Swaps in a minibinder against the ribosomal N-acetyltransferase YdaF

The surface this binder covers on YdaF, a ribosomal N-acetyltransferase from Methanococcus maripaludis, runs from a charged patch along an exposed helix and its flanking loops to a group of largely hydrophobic strands. The 73-residue starting binder laid two helices over that surface and extended its C-terminal tail toward the strands. All structures and binding effects here were computed with a model rather than measured.

Target sequence: MVELKVDSEIVLKEIELSDAEDIFKLIDSDRENLRIWLSFIDSTKEIADTEDFIRSILFLPKDIRDLVTVIIYKGQKIGLIGFKLTDFVNKKTEIGYWISKEFENKGIVTKSVVKMIDYAFNNLELNRIQIKCGIGNEKSLKIPKKLNFKFEGIERSAELLNGKFIDAEVYSILKDEWTFKN

Starting binder: SNEWPADRNRRIARELFAKLEPLFEKVDRLQAQLDATSSKARRADLKAQIGAVNAVLLDHYAQVLKVFFWGSN

Backbone model:
Amino acid sequence: MVELKVDSEIVLKEIELSDAEDIFKLIDSDRENLRIWLSFIDSTKEIADTEDFIRSILFLPKDIRDLVTVIIYKGQKIGLIGFKLTDFVNKKTEIGYWISKEFENKGIVTKSVVKMIDYAFNNLELNRIQIKCGIGNEKSLKIPKKLNFKFEGIERSAELLNGKFIDAEVYSILKDEWTFKN
Amino acid sequence: SNEWPADRNRRIARELFAKLEPLFEKVDRLQAQLDATSSKARRADLKAQIGAVNAVLLDHYAQVLKVFFWGSN
Repeated sequence: MVELKVDSEIVLKEIELSDAEDIFKLIDSDRENLRIWLSFIDSTKEIADTEDFIRSILFLPKDIRDLVTVIIYKGQKIGLIGFKLTDFVNKKTEIGYWISKEFENKGIVTKSVVKMIDYAFNNLELNRIQIKCGIGNEKSLKIPKKLNFKFEGIERSAELLNGKFIDAEVYSILKDEWTFKN
Repeated sequence: SNEWPADRNRRIARELFAKLEPLFEKVDRLQAQLDATSSKARRADLKAQIGAVNAVLLDHYAQVLKVFFWGSN
């Protein structure tokens, strides 16, 4: 069970099936905000849907499983951060994150992303991390920009979101470029 | 029939999920066999079988993620 202390207020705890109810309640209470950029919100209709998502992660053997964590701020579960489709052969992954609107603009996501980058490079021995966000998602795009990720370009029609095809900006960072200190 | 997109996605995810569990159980059984043998030939064969099942597991998981996207906001 992975648990990463980010600072005195923030812990990232490996997701468990028992988190499903709390995560569903976060989604359900913040649905209109979260659905703006997250295509899965509309299909997350009950706790069982969140349980199914968590099971899909946990049914992979540990040596090929994505690390997905619950962001815990001052003891409260407030969102998720984790890896998406980690490639242990080519040593690369993608980071995704969302938090409840109430907890935005407190630096929580930035600090959590820094911790996940450190873990990916040092503990998982990966080489490349990417972050993709839809064009116009300024809150999410601030994270890779602040952390000096390299802009790689536009993935055209990357996602069907709320009935519309959207483009995404692709940012990446390599292990030998990572200079952010603990 | 005209399913709402969210209901269709949930149904497809459930079907994909139902395929993941037995594959995970198969890897567990193969790993136990691998742990129980010192034969070089059997270990190589079991590792190849585990690799093949892991490839199918990852493909199904990637398909589930297309339906149950999680991403950044």

Each candidate was made from the current lead, initially the starting binder, and compared with it. Swaps always refer to binder residues.

1. F17→R + L57→H left predicted affinity about the same. In helix 1, F17 had rested against target R55 and F59, whereas the arginine formed a salt bridge with target D52. In helix 2, L57 had only grazed the target, while the histidine lay against its F59 and L60. The new contacts may have offset the lost aromatic packing. Neither swap was kept.

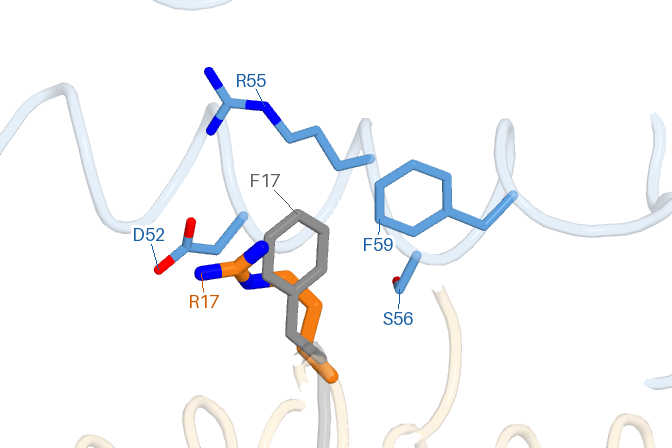
F17→R beside target D52, R55, S56 and F59, with the old side chain gray, the new one orange and the target residues blue. Throughout, dashed lines are the polar contacts of just the one model drawn; the text follows the consensus of the predictions, so the two can differ.

2. R10→F + Y61→G gave a large predicted loss. R10 in helix 1 had formed salt bridges with target E46 and D49. Y61 in helix 2 had nestled among target S56, I57, L60 and L85 and hydrogen-bonded to D66. The candidate could not be placed reliably, but removing both a charge and a well-surrounded ring plausibly cost each helix an anchor.

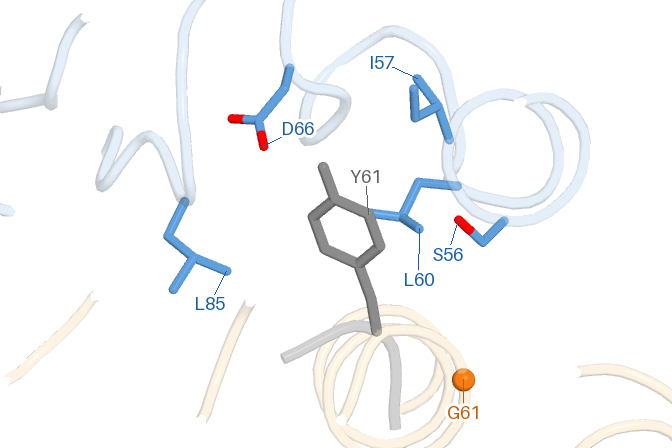
Y61→G, laid onto the earlier design's pose, with target S56, I57, L60, D66 and L85.

3. With R10→L + L20→V, the binder was predicted to bind more weakly. Leucine cannot reproduce arginine's salt bridges, and valine may be too short to reach target S56 and F59 from helix 1 as L20 had. The modelled arrangement was uncertain, and either swap could be responsible.

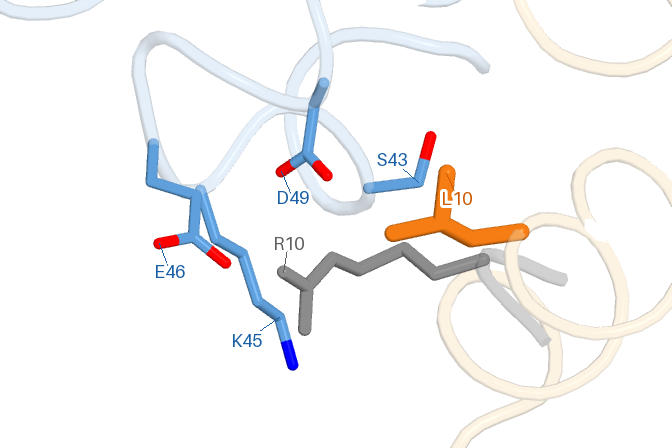
R10→L near target S43, K45, E46 and D49.

4. A62→I + F69→T decreased predicted affinity. A62 in helix 2 had touched target L85, and F69 in the tail had leaned on target E159. A bulkier, β-branched isoleucine might crowd a spot that suited alanine, but there was no dependable structure to check, and the threonine's share is unknown.

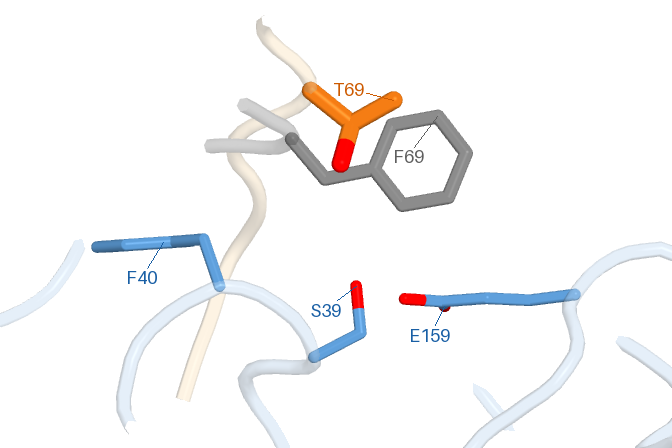
F69→T with target S39, F40 and E159.

5. L58→Y + Y61→M was predicted to bind much more weakly. L58 in helix 2 had contacted target L60 and I64, one turn from binder Y61. Methionine is hydrophobic but lacks both the flat ring and the hydroxyl that bonded to target D66. Although no trustworthy pose emerged, this second loss involving Y61 suggested that the tyrosine mattered.

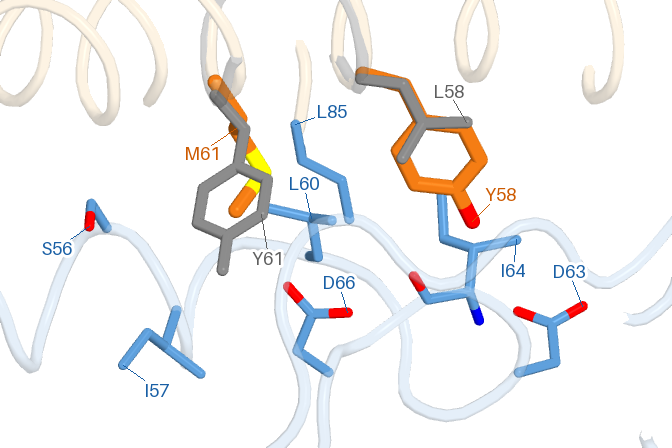
Y61→M and L58→Y, overlaid on the earlier design's pose, among target S56, I57, L60, I64, D66 and L85.

6. F17→E produced a predicted loss. The swap removed the ring that had met target R55 and F59, and left the binding geometry unresolved. Since the candidate with arginine here had held level, one reading is that glutamate's negative charge was unwelcome near target D52. The starting binder remained the current lead.

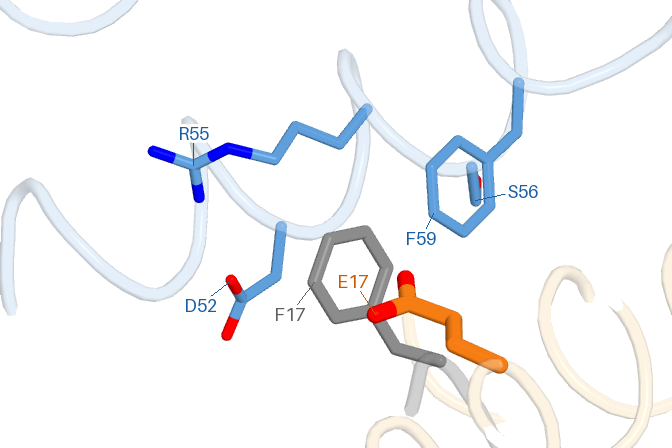
F17→E alongside target D52, R55, S56 and F59.

7. F69→N brought a large predicted gain. Where phenylalanine had pressed against the acidic target E159, asparagine hydrogen-bonded to target K84, so a small polar amide probably suits this charged spot better. Elsewhere, binder R14 gained a salt bridge to target E46, binder A6 traded packing on target S43 for a backbone hydrogen bond, and binder G71 lost its backbone bond to target Y97. This candidate became the current lead.

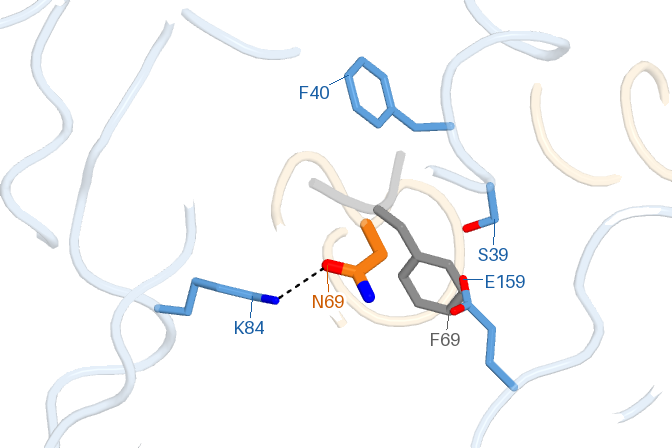
F69→N with target S39, F40, K84 and E159.

8. D7→E made no appreciable difference to predicted binding. The aspartate in helix 1 had formed a salt bridge with target K45, which the longer glutamate hardly touched. That ion pair apparently contributed little, as is common where water competes for the charges. D7 stayed.

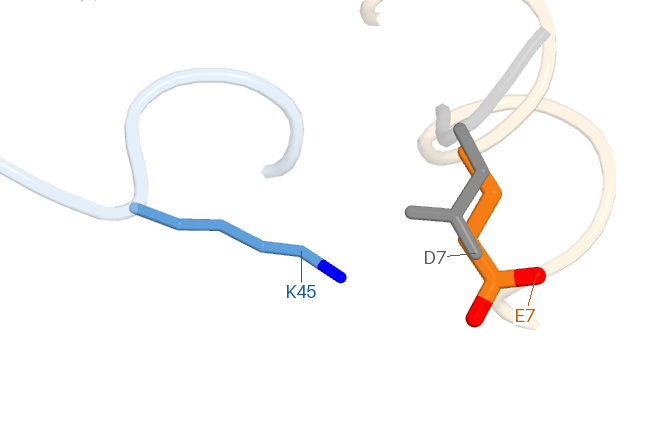
D7→E next to target K45.

9. For F68→Y + W70→H, predicted affinity decreased sharply. In the tail, F68 had sat against target F40, S43 and F53, while W70 had spanned target F40, F53, V68, L80, I81, G82, K84 and G96. Histidine is smaller and more polar than tryptophan and would probably fill that mostly nonpolar pocket poorly. The model found no convincing placement, and this pair alone could not separate the two swaps.

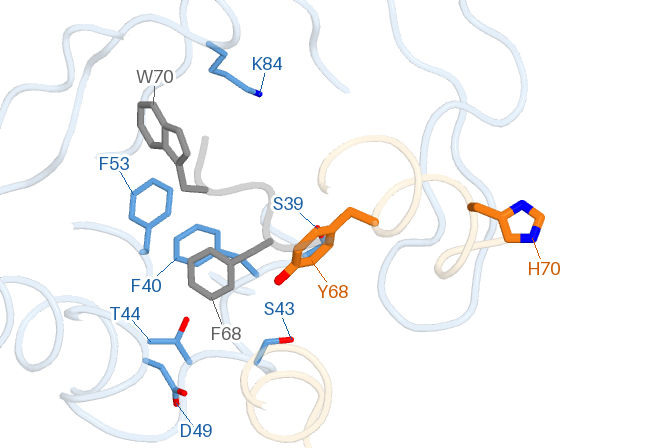
W70→H and F68→Y, superimposed on the earlier design's pose, with target F40, S43, T44, D49, F53 and K84.

10. E21→M + W70→T led to a large predicted loss. E21 in helix 1 had simply rested on target F59, something methionine could plausibly do too. Threonine, however, has little of the indole's bulk. That makes an underfilled tryptophan pocket the likelier cause, though the complex was too uncertain to confirm it.

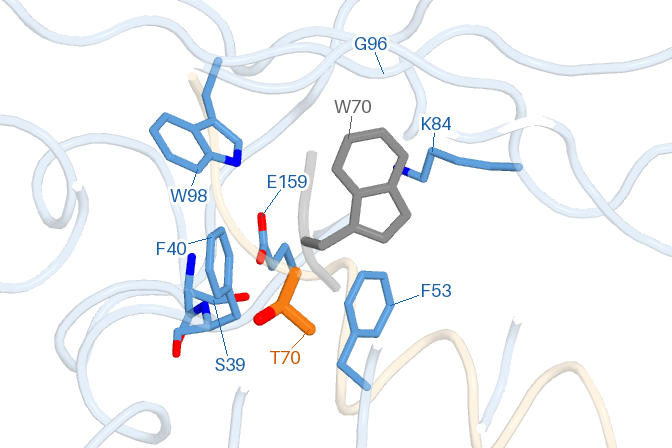
W70→T, laid onto the earlier design's pose, with target F40, F53, K84, G96 and W98.

11. F17→V + F68→Y was predicted to bind much more tightly. In the current lead, F17 had lain against target D52 and S56, while valine met D52, R55 and F59. Y68 retained the ring's contacts with target F40, S43 and F53 and also reached D49, a polar neighbor that may suit its hydroxyl. Along helix 1, R10 gained contact with target S43 but came near the like-charged K45, and A6 and R14 lost contacts. Neither swap can be credited alone, although the result pointed to W70→H as the trouble in candidate 9. Both were carried forward.

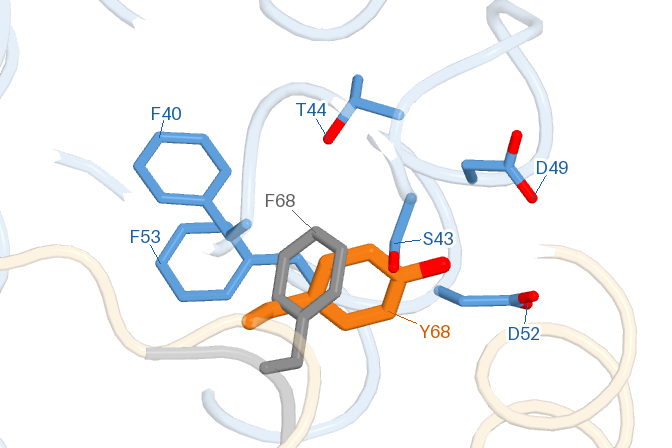
F68→Y among target F40, S43, T44, D49, D52 and F53.

12. W4→S + L20→M increased predicted affinity. W4, in the N-terminal loop, had made no consistent target contact, and serine only brushed target K45. Methionine kept leucine's contacts with target S56 and F59 and added L60, while binder L57 slipped off that residue and binder N73 lost a backbone hydrogen bond to target S140. The longer, flexible side chain may fit this hydrophobic patch better, though it was not tested alone. The pair joined the current lead.

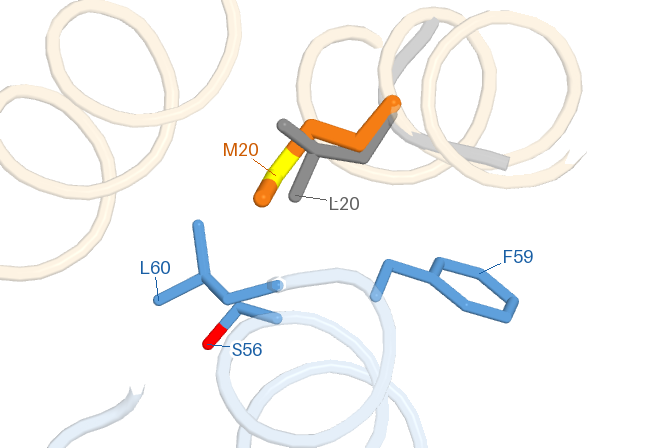
L20→M against target S56, F59 and L60.

13. After G71→D + N73→L, predicted affinity was essentially unchanged. G71 had bonded to target K84 through its backbone. Aspartate formed salt bridges with target K84 and K132 but also approached the acidic E94 and E159, and binder N69 lost its bond to K84. At the tail's tip, where N73 had made only glancing contacts, leucine lay on target Y97 and made backbone hydrogen bonds to N137 and S140. Gains and penalties may have cancelled, and the swaps were dropped.

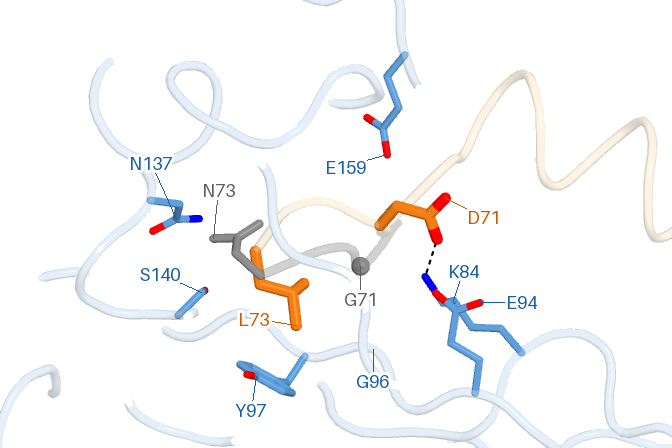
N73→L and G71→D with target K84, E94, Y97, N137, S140 and E159.

14. R10→Y + L58→Y resulted in a predicted loss. Y10 touched only target S43, giving up the salt bridges to E46 and D49. Y58 left target I64 for L85 and hydrogen-bonded to the target backbone at L85 and T86, while binder V17 lost contact with target D52. The missing charge pairs are a likely cause, consistent with the other R10 replacements.

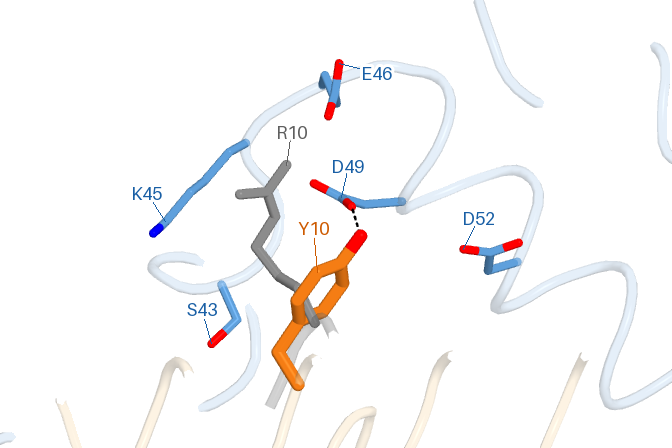
R10→Y near target S43, K45, E46, D49 and D52.

15. A6→D was predicted to bind about as tightly as the current lead. Like alanine, this helix 1 aspartate touched target D42, and it added a hydrogen bond to target S43. Repulsion between the neighboring carboxylates may have offset that bond. Alanine was retained.

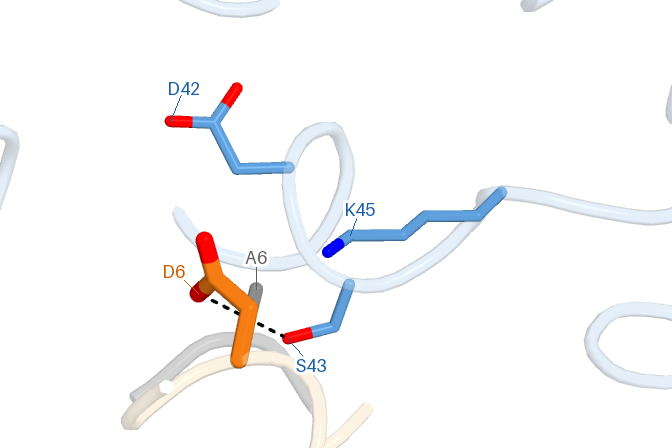
A6→D beside target D42, S43 and K45.

16. E21→Q yielded neither a predicted gain nor a loss. Glutamine rested on target F59 just as glutamate had, suggesting that this contact depends on the side chain's carbon stem more than its charge. The swap was not adopted.

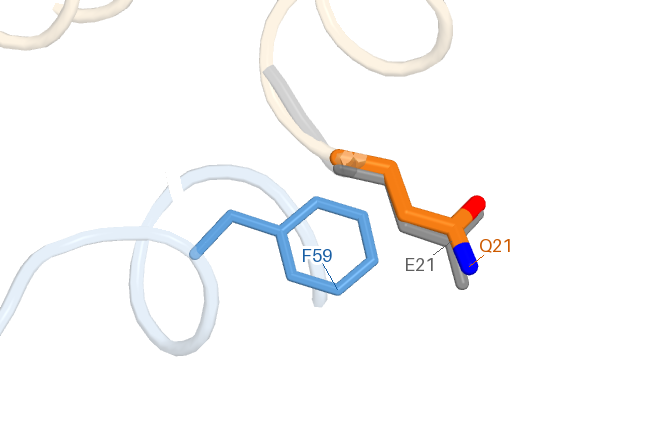
E21→Q next to target F59.

The best design overall was candidate 12, which carried W4→S + F17→V + L20→M + F68→Y + F69→N and was predicted to bind much more tightly than the starting binder.

Final binder: SNESPADRNRRIARELVAKMEPLFEKVDRLQAQLDATSSKARRADLKAQIGAVNAVLLDHYAQVLKVYNWGSN

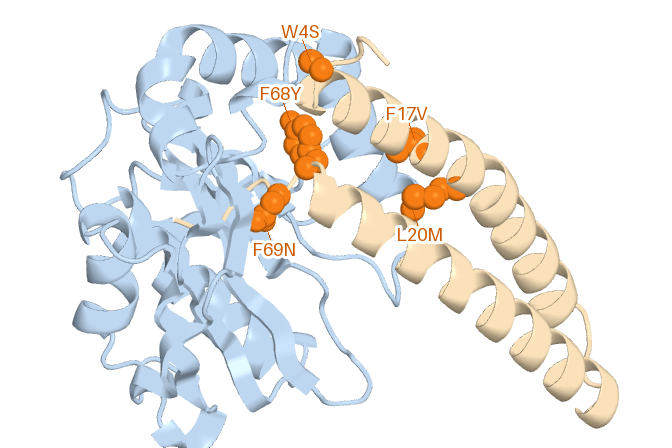
The whole final complex, with the target pale blue, the binder pale orange and the side chains that differ from the start as orange spheres.

In the binder's tail, the predictions favor tryptophan at 70 for the pocket around target F40, F53 and L80, and a small polar residue at 69, where asparagine bonded to target K84 and E159 in the final model. Tyrosine fits at 68, where it lay against target F40 and F53 and hydrogen-bonded to T44.

On the binder's helices, they favor arginine at 10 opposite target E46 and D49, and tyrosine at 61 for packing and a hydrogen bond to target D66. Valine at 17 and methionine at 20 suit the surface around target F59. Most of these preferences rest on paired swaps, with N69 the only isolated gain. Binder positions 6, 7, 21, 71 and 73 tolerated the changes tried.

The predictions argue against shrinking binder W70 or Y61, removing the positive charge at 10, placing an acid at 17 or leaving phenylalanine at 69, and less clearly against tyrosine at 58.